The target is a glycosyltransferase 28 domain-containing protein from Bacillaceae.

Target sequence: MIFVSLGTQRFRFDRLIHKLDNLCELGVVREKVIVQSGGYHYKVSSENFVFKDFLSIEEMQKFIQSSEVTILHGGTGSIITCLKGKKKPIVVPRLKKYGEHIDDHQQEIAQLFNSKELIEVVNDMEELNERINSVRNVVFTDSLPFDNGVEITNDIREYLHSIGENM

Starting minibinder sequence: QLFDFDLDRGLSREETVELARRLYEYAKERLKNGKFDDPLLELLEVIDEFEDARDGDDEEFREALRRLIRALREIMRRAQ

All structures and effects reported here come from computational prediction rather than measurement.

## Mutant 1

For D37K/L44T/M76Q, the prediction is much weaker binding than for the starting design, which remains the incumbent. Originally, binder loop residue D37 lies against target G149 and I152, binder L44 meets target T76, and binder M76 meets target R157 and L160. The mutant cannot be placed reliably, so its contacts are unknown. Making two hydrophobic side chains polar is a plausible cost, inseparable here from the charge reversal.

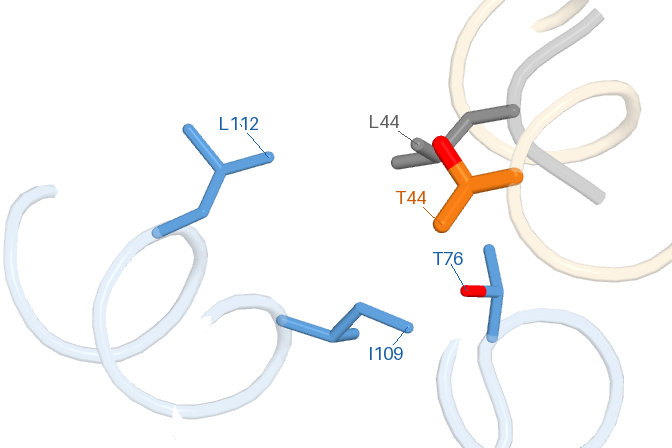
L44T, overlaid on the earlier pose, near target T76, I109 and L112, with the old side chain gray, the new one orange and target residues blue. Only one of the repeated predictions is pictured each time, with dashes for its possible hydrogen bonds; only those that persist from model to model count as bonds in the text.

## Mutant 2

Given D37I, the mutant is expected to fall short of the incumbent. Isoleucine removes a negative charge near target D147, rests against that residue and keeps contact with target G149 and I152. These contacts do not explain the decline; aspartate may better suit the binder loop's conformation.

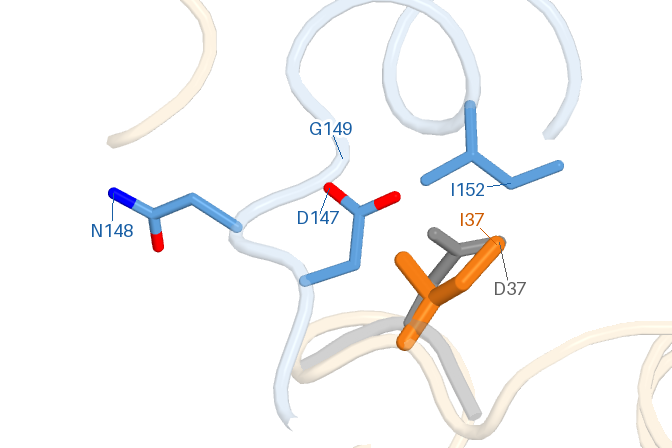
D37I beside target D147, N148, G149 and I152.

## Mutant 3

In the presence of F36M/D38E/E51L, modelled binding is enhanced, and this mutant becomes the incumbent. In the binder loop, flexible M36 retains target F113 and K116, exchanges target L118 for P145 and F146, and adds a backbone hydrogen bond to target D147. In helix 3, binder E38 preserves the salt bridge to target K84, while L51 removes a negative charge near target D103. Better loop fit and reduced repulsion could both contribute.

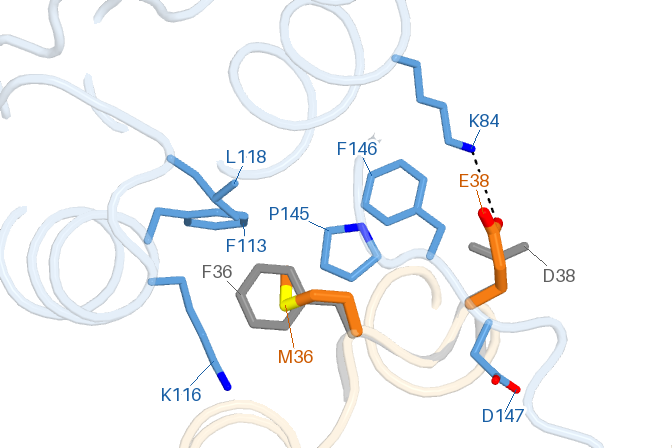
F36M/D38E with target K84, F113, K116, P145, F146 and D147.

## Mutant 4

With K28Q/L31A/K35R/L43K in place, the binder is predicted to underperform the incumbent by a wide margin. In helix 2, binder Q28 replaces a salt bridge to target E108 with a hydrogen bond, and A31 scarcely reaches target L112, where leucine had packed. Binder R35 adds a salt bridge to target E151, K43 finds no stable partner, and the pose shifts. Lost hydrophobic packing may outweigh the added charge pairing.

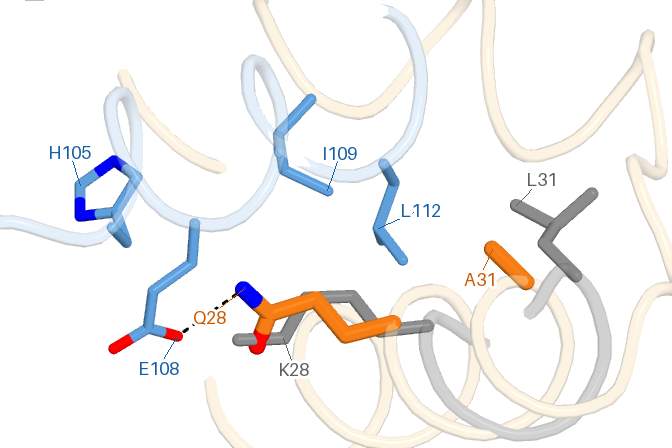
K28Q/L31A facing target H105, E108, I109 and L112.

## Mutant 5

For F5L/K35H/L41A/E45Q, the prediction is reduced binding. Binder L5 loses the phenylalanine's contacts with target L160 and I163, and binder H35 gives up the salt bridge to target D147. In helix 3, binder A41 no longer reaches target F113, while Q45 stays against target G77. Both thinner packing and the missing charge pair may matter.

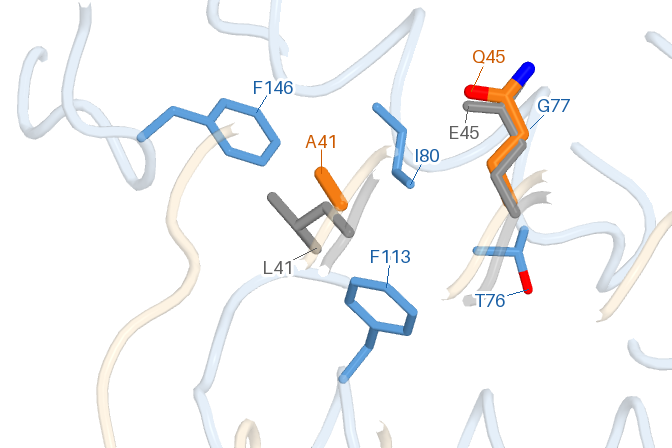
L41A/E45Q near target G77, I80, F113 and F146.

## Mutant 6

Given L23F/Y26H/D52S/I75V, binding is expected to fall far short of the incumbent's. In helix 3, binder D52 hydrogen-bonds to target Q9, H101 and H105, whereas the shorter serine only grazes that region. Binder H26 loses the tyrosine's packing against target I156 and Y159, binder F23 loses target L160 and I163, and binder V75 moves from target I156 to T153. The cost is plausibly spread across polar and hydrophobic sites.

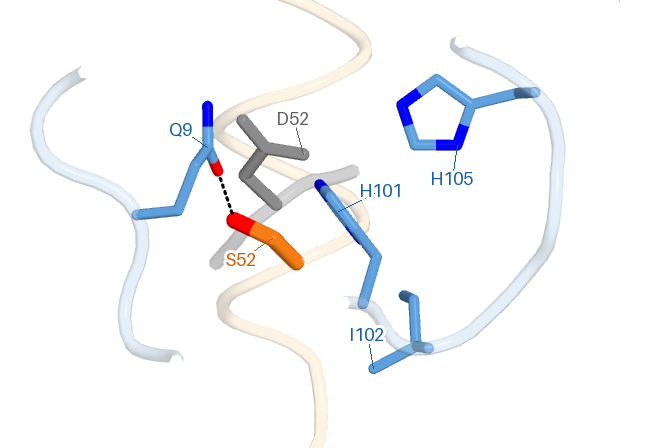
D52S beside target Q9, H101, I102 and H105.

## Mutant 7

In the presence of F5L/R22K/P39V, computed binding appears essentially unaffected, and the incumbent is retained. Binder L5 again loses its target contacts, V39 gives up packing against target G149 and I152, and binder K22 gains a backbone hydrogen bond to target Y159. Barring compensation, this suggests that F5L was not the main liability in mutant 5.

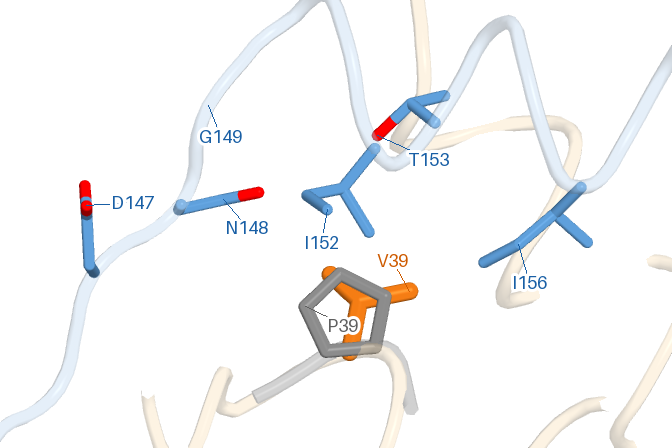
P39V near target N148, G149, I152 and I156.

## Mutant 8

With E38N/L40F/L41G in place, the binder greatly underperforms the incumbent in the prediction, and no dependable pose emerges. In the incumbent's helix 3, E38 pairs with target K84, L40 meets target I152 and I156, and L41 sits against target I80, F113 and F146. Glycine removes a hydrophobic side chain and may destabilize the helix, while phenylalanine may crowd its site.

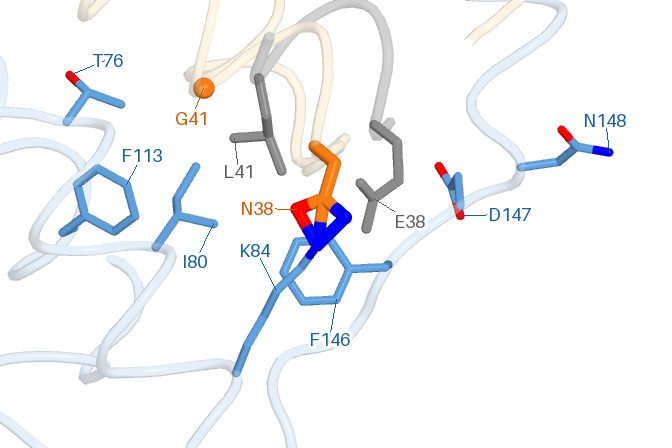
E38N/L41G with target I80, K84, F113, F146 and D147.

## Mutant 9

For L19R/G34A/P39F/D48W, the predicted effect is a large loss of binding. In helix 3, binder D48 hydrogen-bonds to target T76 and H105; tryptophan instead lies against target D103 and H105. Binder F39 moves from target G149 and I152 to I156, while binder R19 and A34 keep their partners. Loss of the aspartate's polar network is a likely contributor, though it is not isolated.

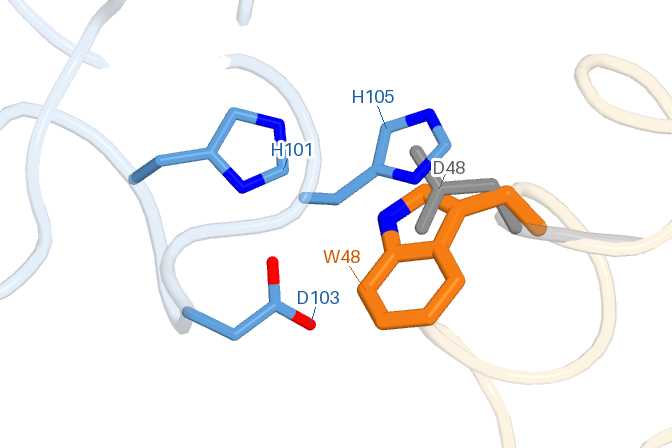
D48W near target H101, D103 and H105, with the old binder overlaid on the new pose.

## Mutant 10

Given I75F, the mutant is expected to bind less well than the incumbent. The ring, in binder helix 4, keeps target I156 and also reaches T153. Elsewhere, binder R21 loses its salt bridge to target D103, and binder Y26 its hydrogen bond to the target D155 backbone. The extra bulk may disturb the fit beyond its own site.

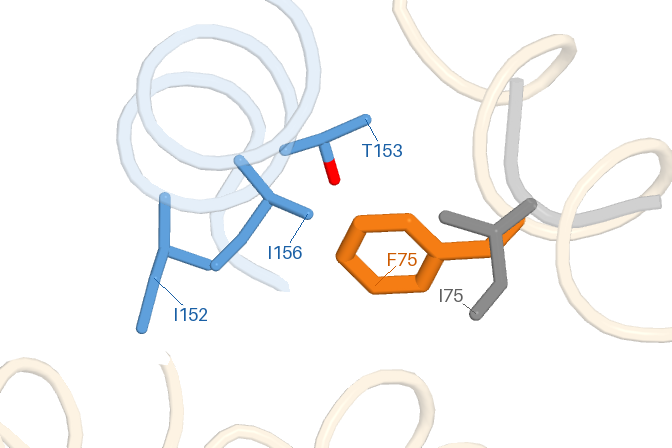
I75F against target I152, T153 and I156.

## Mutant 11

In the presence of E25S/M36L/E38K/L40I, predicted binding is about unchanged, and the edits are not kept. Binder L36 and K38 preserve the backbone hydrogen bonds to target D147, and binder I40 still meets target I152 and I156. The salt bridge to target K84 disappears, but so does a like charge near target E108. Backbone pairing may matter more here than the charge at binder position 38.

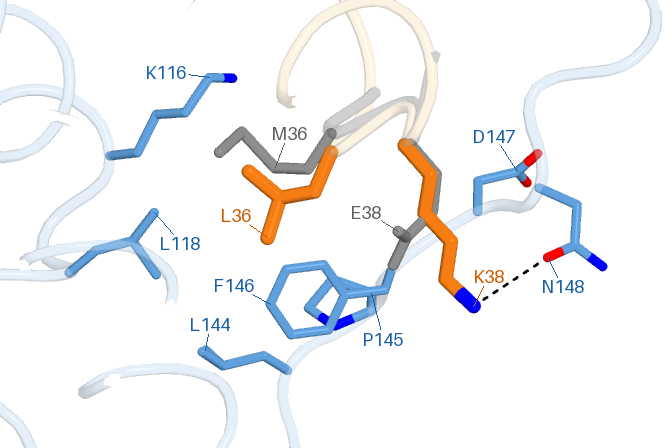
M36L/E38K beside target L118, P145, F146, D147 and N148.

## Mutant 12

With Y24F in place, the binder is predicted to outperform the incumbent, which it replaces. This helix 2 ring keeps target H105 and I109 and now also contacts target E108. Nearby, binder R21 switches its salt bridge from target D103 to E108. The incumbent's tyrosine makes no hydrogen bond to the target, so removing its hydroxyl may spare the cost of burying an unpaired polar group.

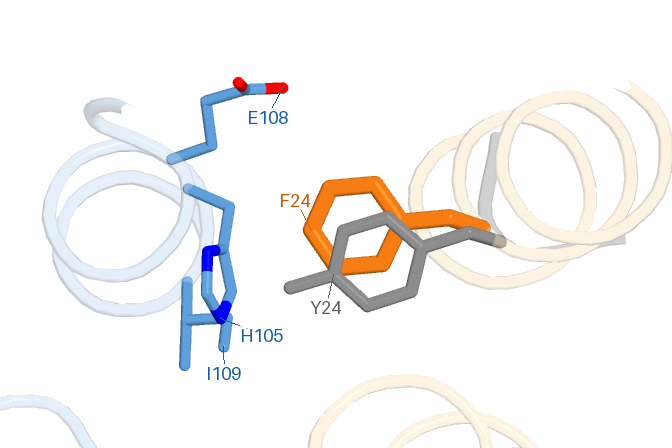
Y24F facing target H105, E108 and I109.

## Mutant 13

For Y26G/D48H/A79I, the prediction is sharply reduced binding. Glycine erases the contacts of binder Y26 with target D155, I156 and Y159. Binder H48 trades hydrogen bonds with target T76 and H105 for bonding to D103, and binder I79 moves from target T153 to V150 and I152. The pose shifts, possibly because aromatic and polar anchors are lost together.

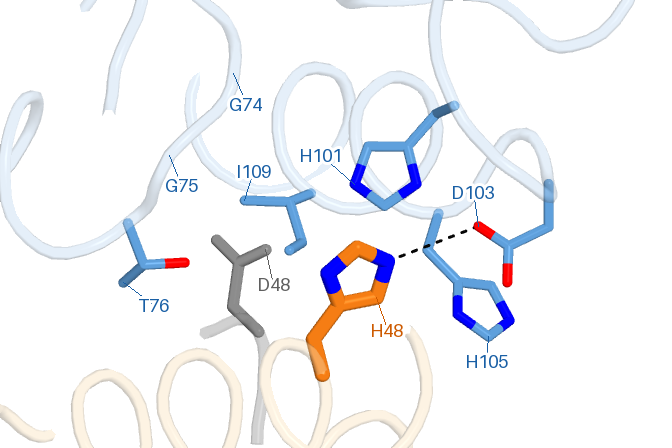
D48H among target T76, H101, D103, H105 and I109.

## Mutant 14

Given F3L/F24Y/R30P/R54Q, the mutant is expected to trail far behind the incumbent. Binder L3 loses target L160, and the restored tyrosine retains only target H105. Binder P30 and Q54 forfeit salt bridges to target D155 and D103, respectively. Reversing Y24F probably contributes, and proline may also distort helix 2.

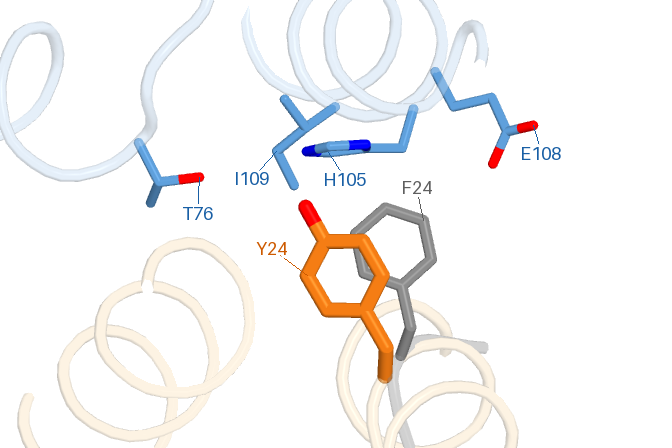
F24Y near target T76, H105, E108 and I109.

## Mutant 15

In the presence of A27V/K28L/R54Q/R78A, computed binding appears enhanced, and all these edits enter the incumbent. In helix 2, binder L28 exchanges a salt bridge to target E108 for packing against E108 and L112, which may suit this partly hydrophobic surface. Binder Q54 keeps target I102 and hydrogen-bonds to target D103 in place of a salt bridge. Binder V27 has no persistent target contact, and A78 only brushes target T153. No edit can be credited individually.

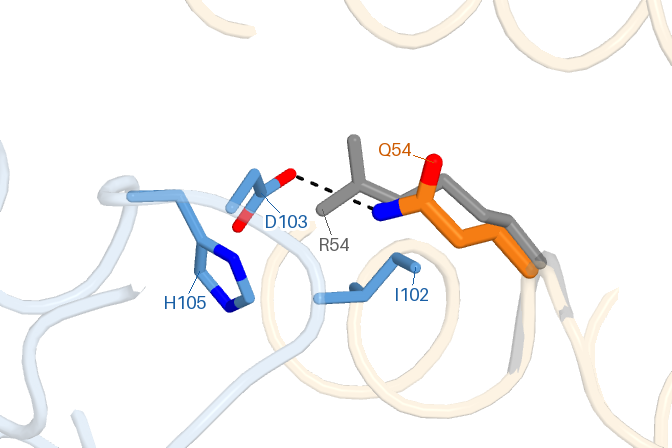
R54Q beside target I102, D103 and H105.

## Mutant 16

With R21Y/K32T/L40V/E60V in place, the modelled binder substantially underperforms the incumbent. In helix 2, binder Y21 replaces the salt bridge to target E108 with packing, and binder T32 touches target K116 without the earlier backbone hydrogen bond. Binder V40 keeps its partners, and V60 loses only a marginal contact with target R10. The lost polar interactions may underlie an accompanying change of pose.

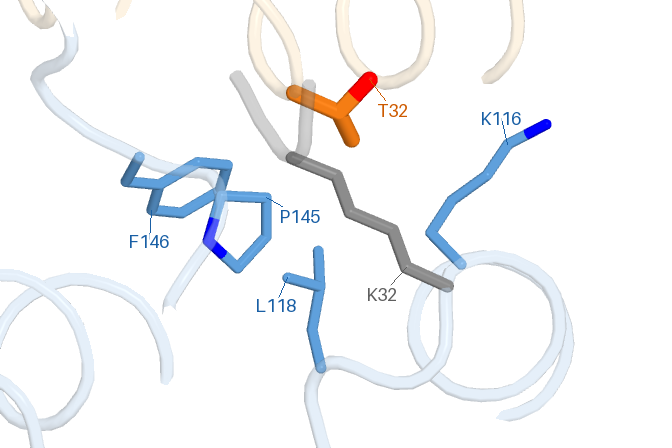
K32T near target K116, L118, P145 and F146, with the old binder overlaid on the new pose.

## Mutant 17

For L44I/E45D/L51E, all in helix 3, the prediction is much weaker binding. Binder I44 largely withdraws from target T76, D45 hydrogen-bonds to the backbone of target G77 instead of packing there, and binder E51 restores a negative charge near target D103. Renewed repulsion would agree with mutant 3, although looser packing may also contribute.

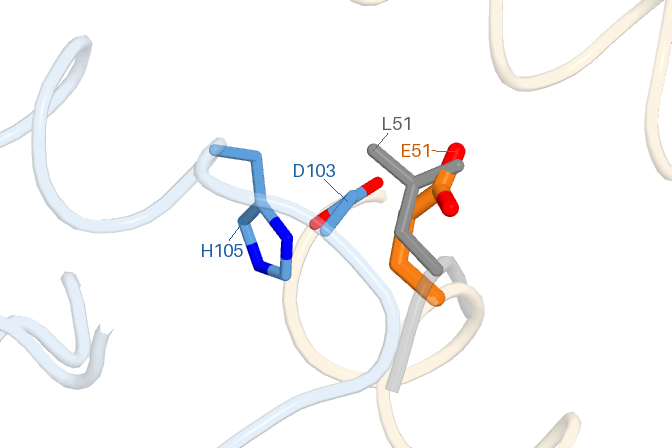
L51E beside target D103 and H105.

## Final design and target preferences

The best design is mutant 15, which carries Y24F/A27V/K28L/F36M/D38E/E51L/R54Q/R78A and is predicted to bind far better than the starting design.

Final sequence: QLFDFDLDRGLSREETVELARRLFEYVLERLKNGKMDEPLLELLEVIDEFLDAQDGDDEEFREALRRLIRALREIMRAAQ

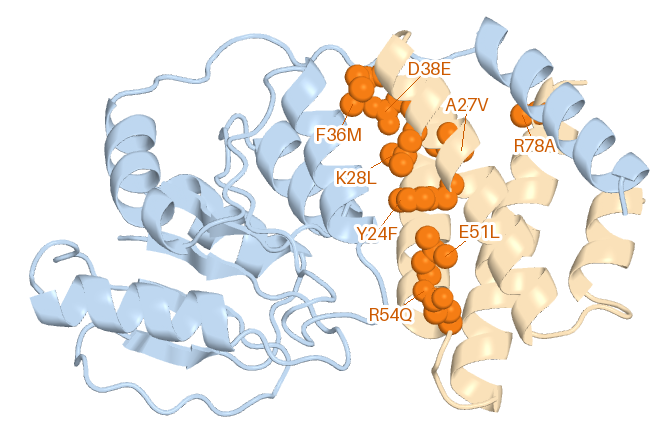
The final complex, with the target pale blue, the binder pale orange and side chains that differ from the start as orange spheres.

The predictions favor hydrophobic coverage of the target helix bearing I152, I156, Y159 and L160, supplied by aromatic Y26 and aliphatic L23, L40, I75 and M76 on the binder. Across target I109, L112, F113 and F146, they favor nonpolar binder residues F24, L28, L31, M36 and L41, with leucine apparently tolerated at position 36.

The favored polar contacts join binder D48 to target T76 and H105, binder D52 to target Q9, H101 and H105, and the backbone of binder residues 36 and 38 to target D147. Positive binder residues R21, R30 and K35 complement target E108, D155 and D147, respectively.

Single edits support phenylalanine over tyrosine at binder position 24, aspartate over isoleucine at 37, and isoleucine over phenylalanine at 75. Less directly, combined edits suggest avoiding an acidic residue at binder position 51, replacement of D48 or D52, truncation of Y26, L31 or L41, and new glycines or prolines within the contacting helices.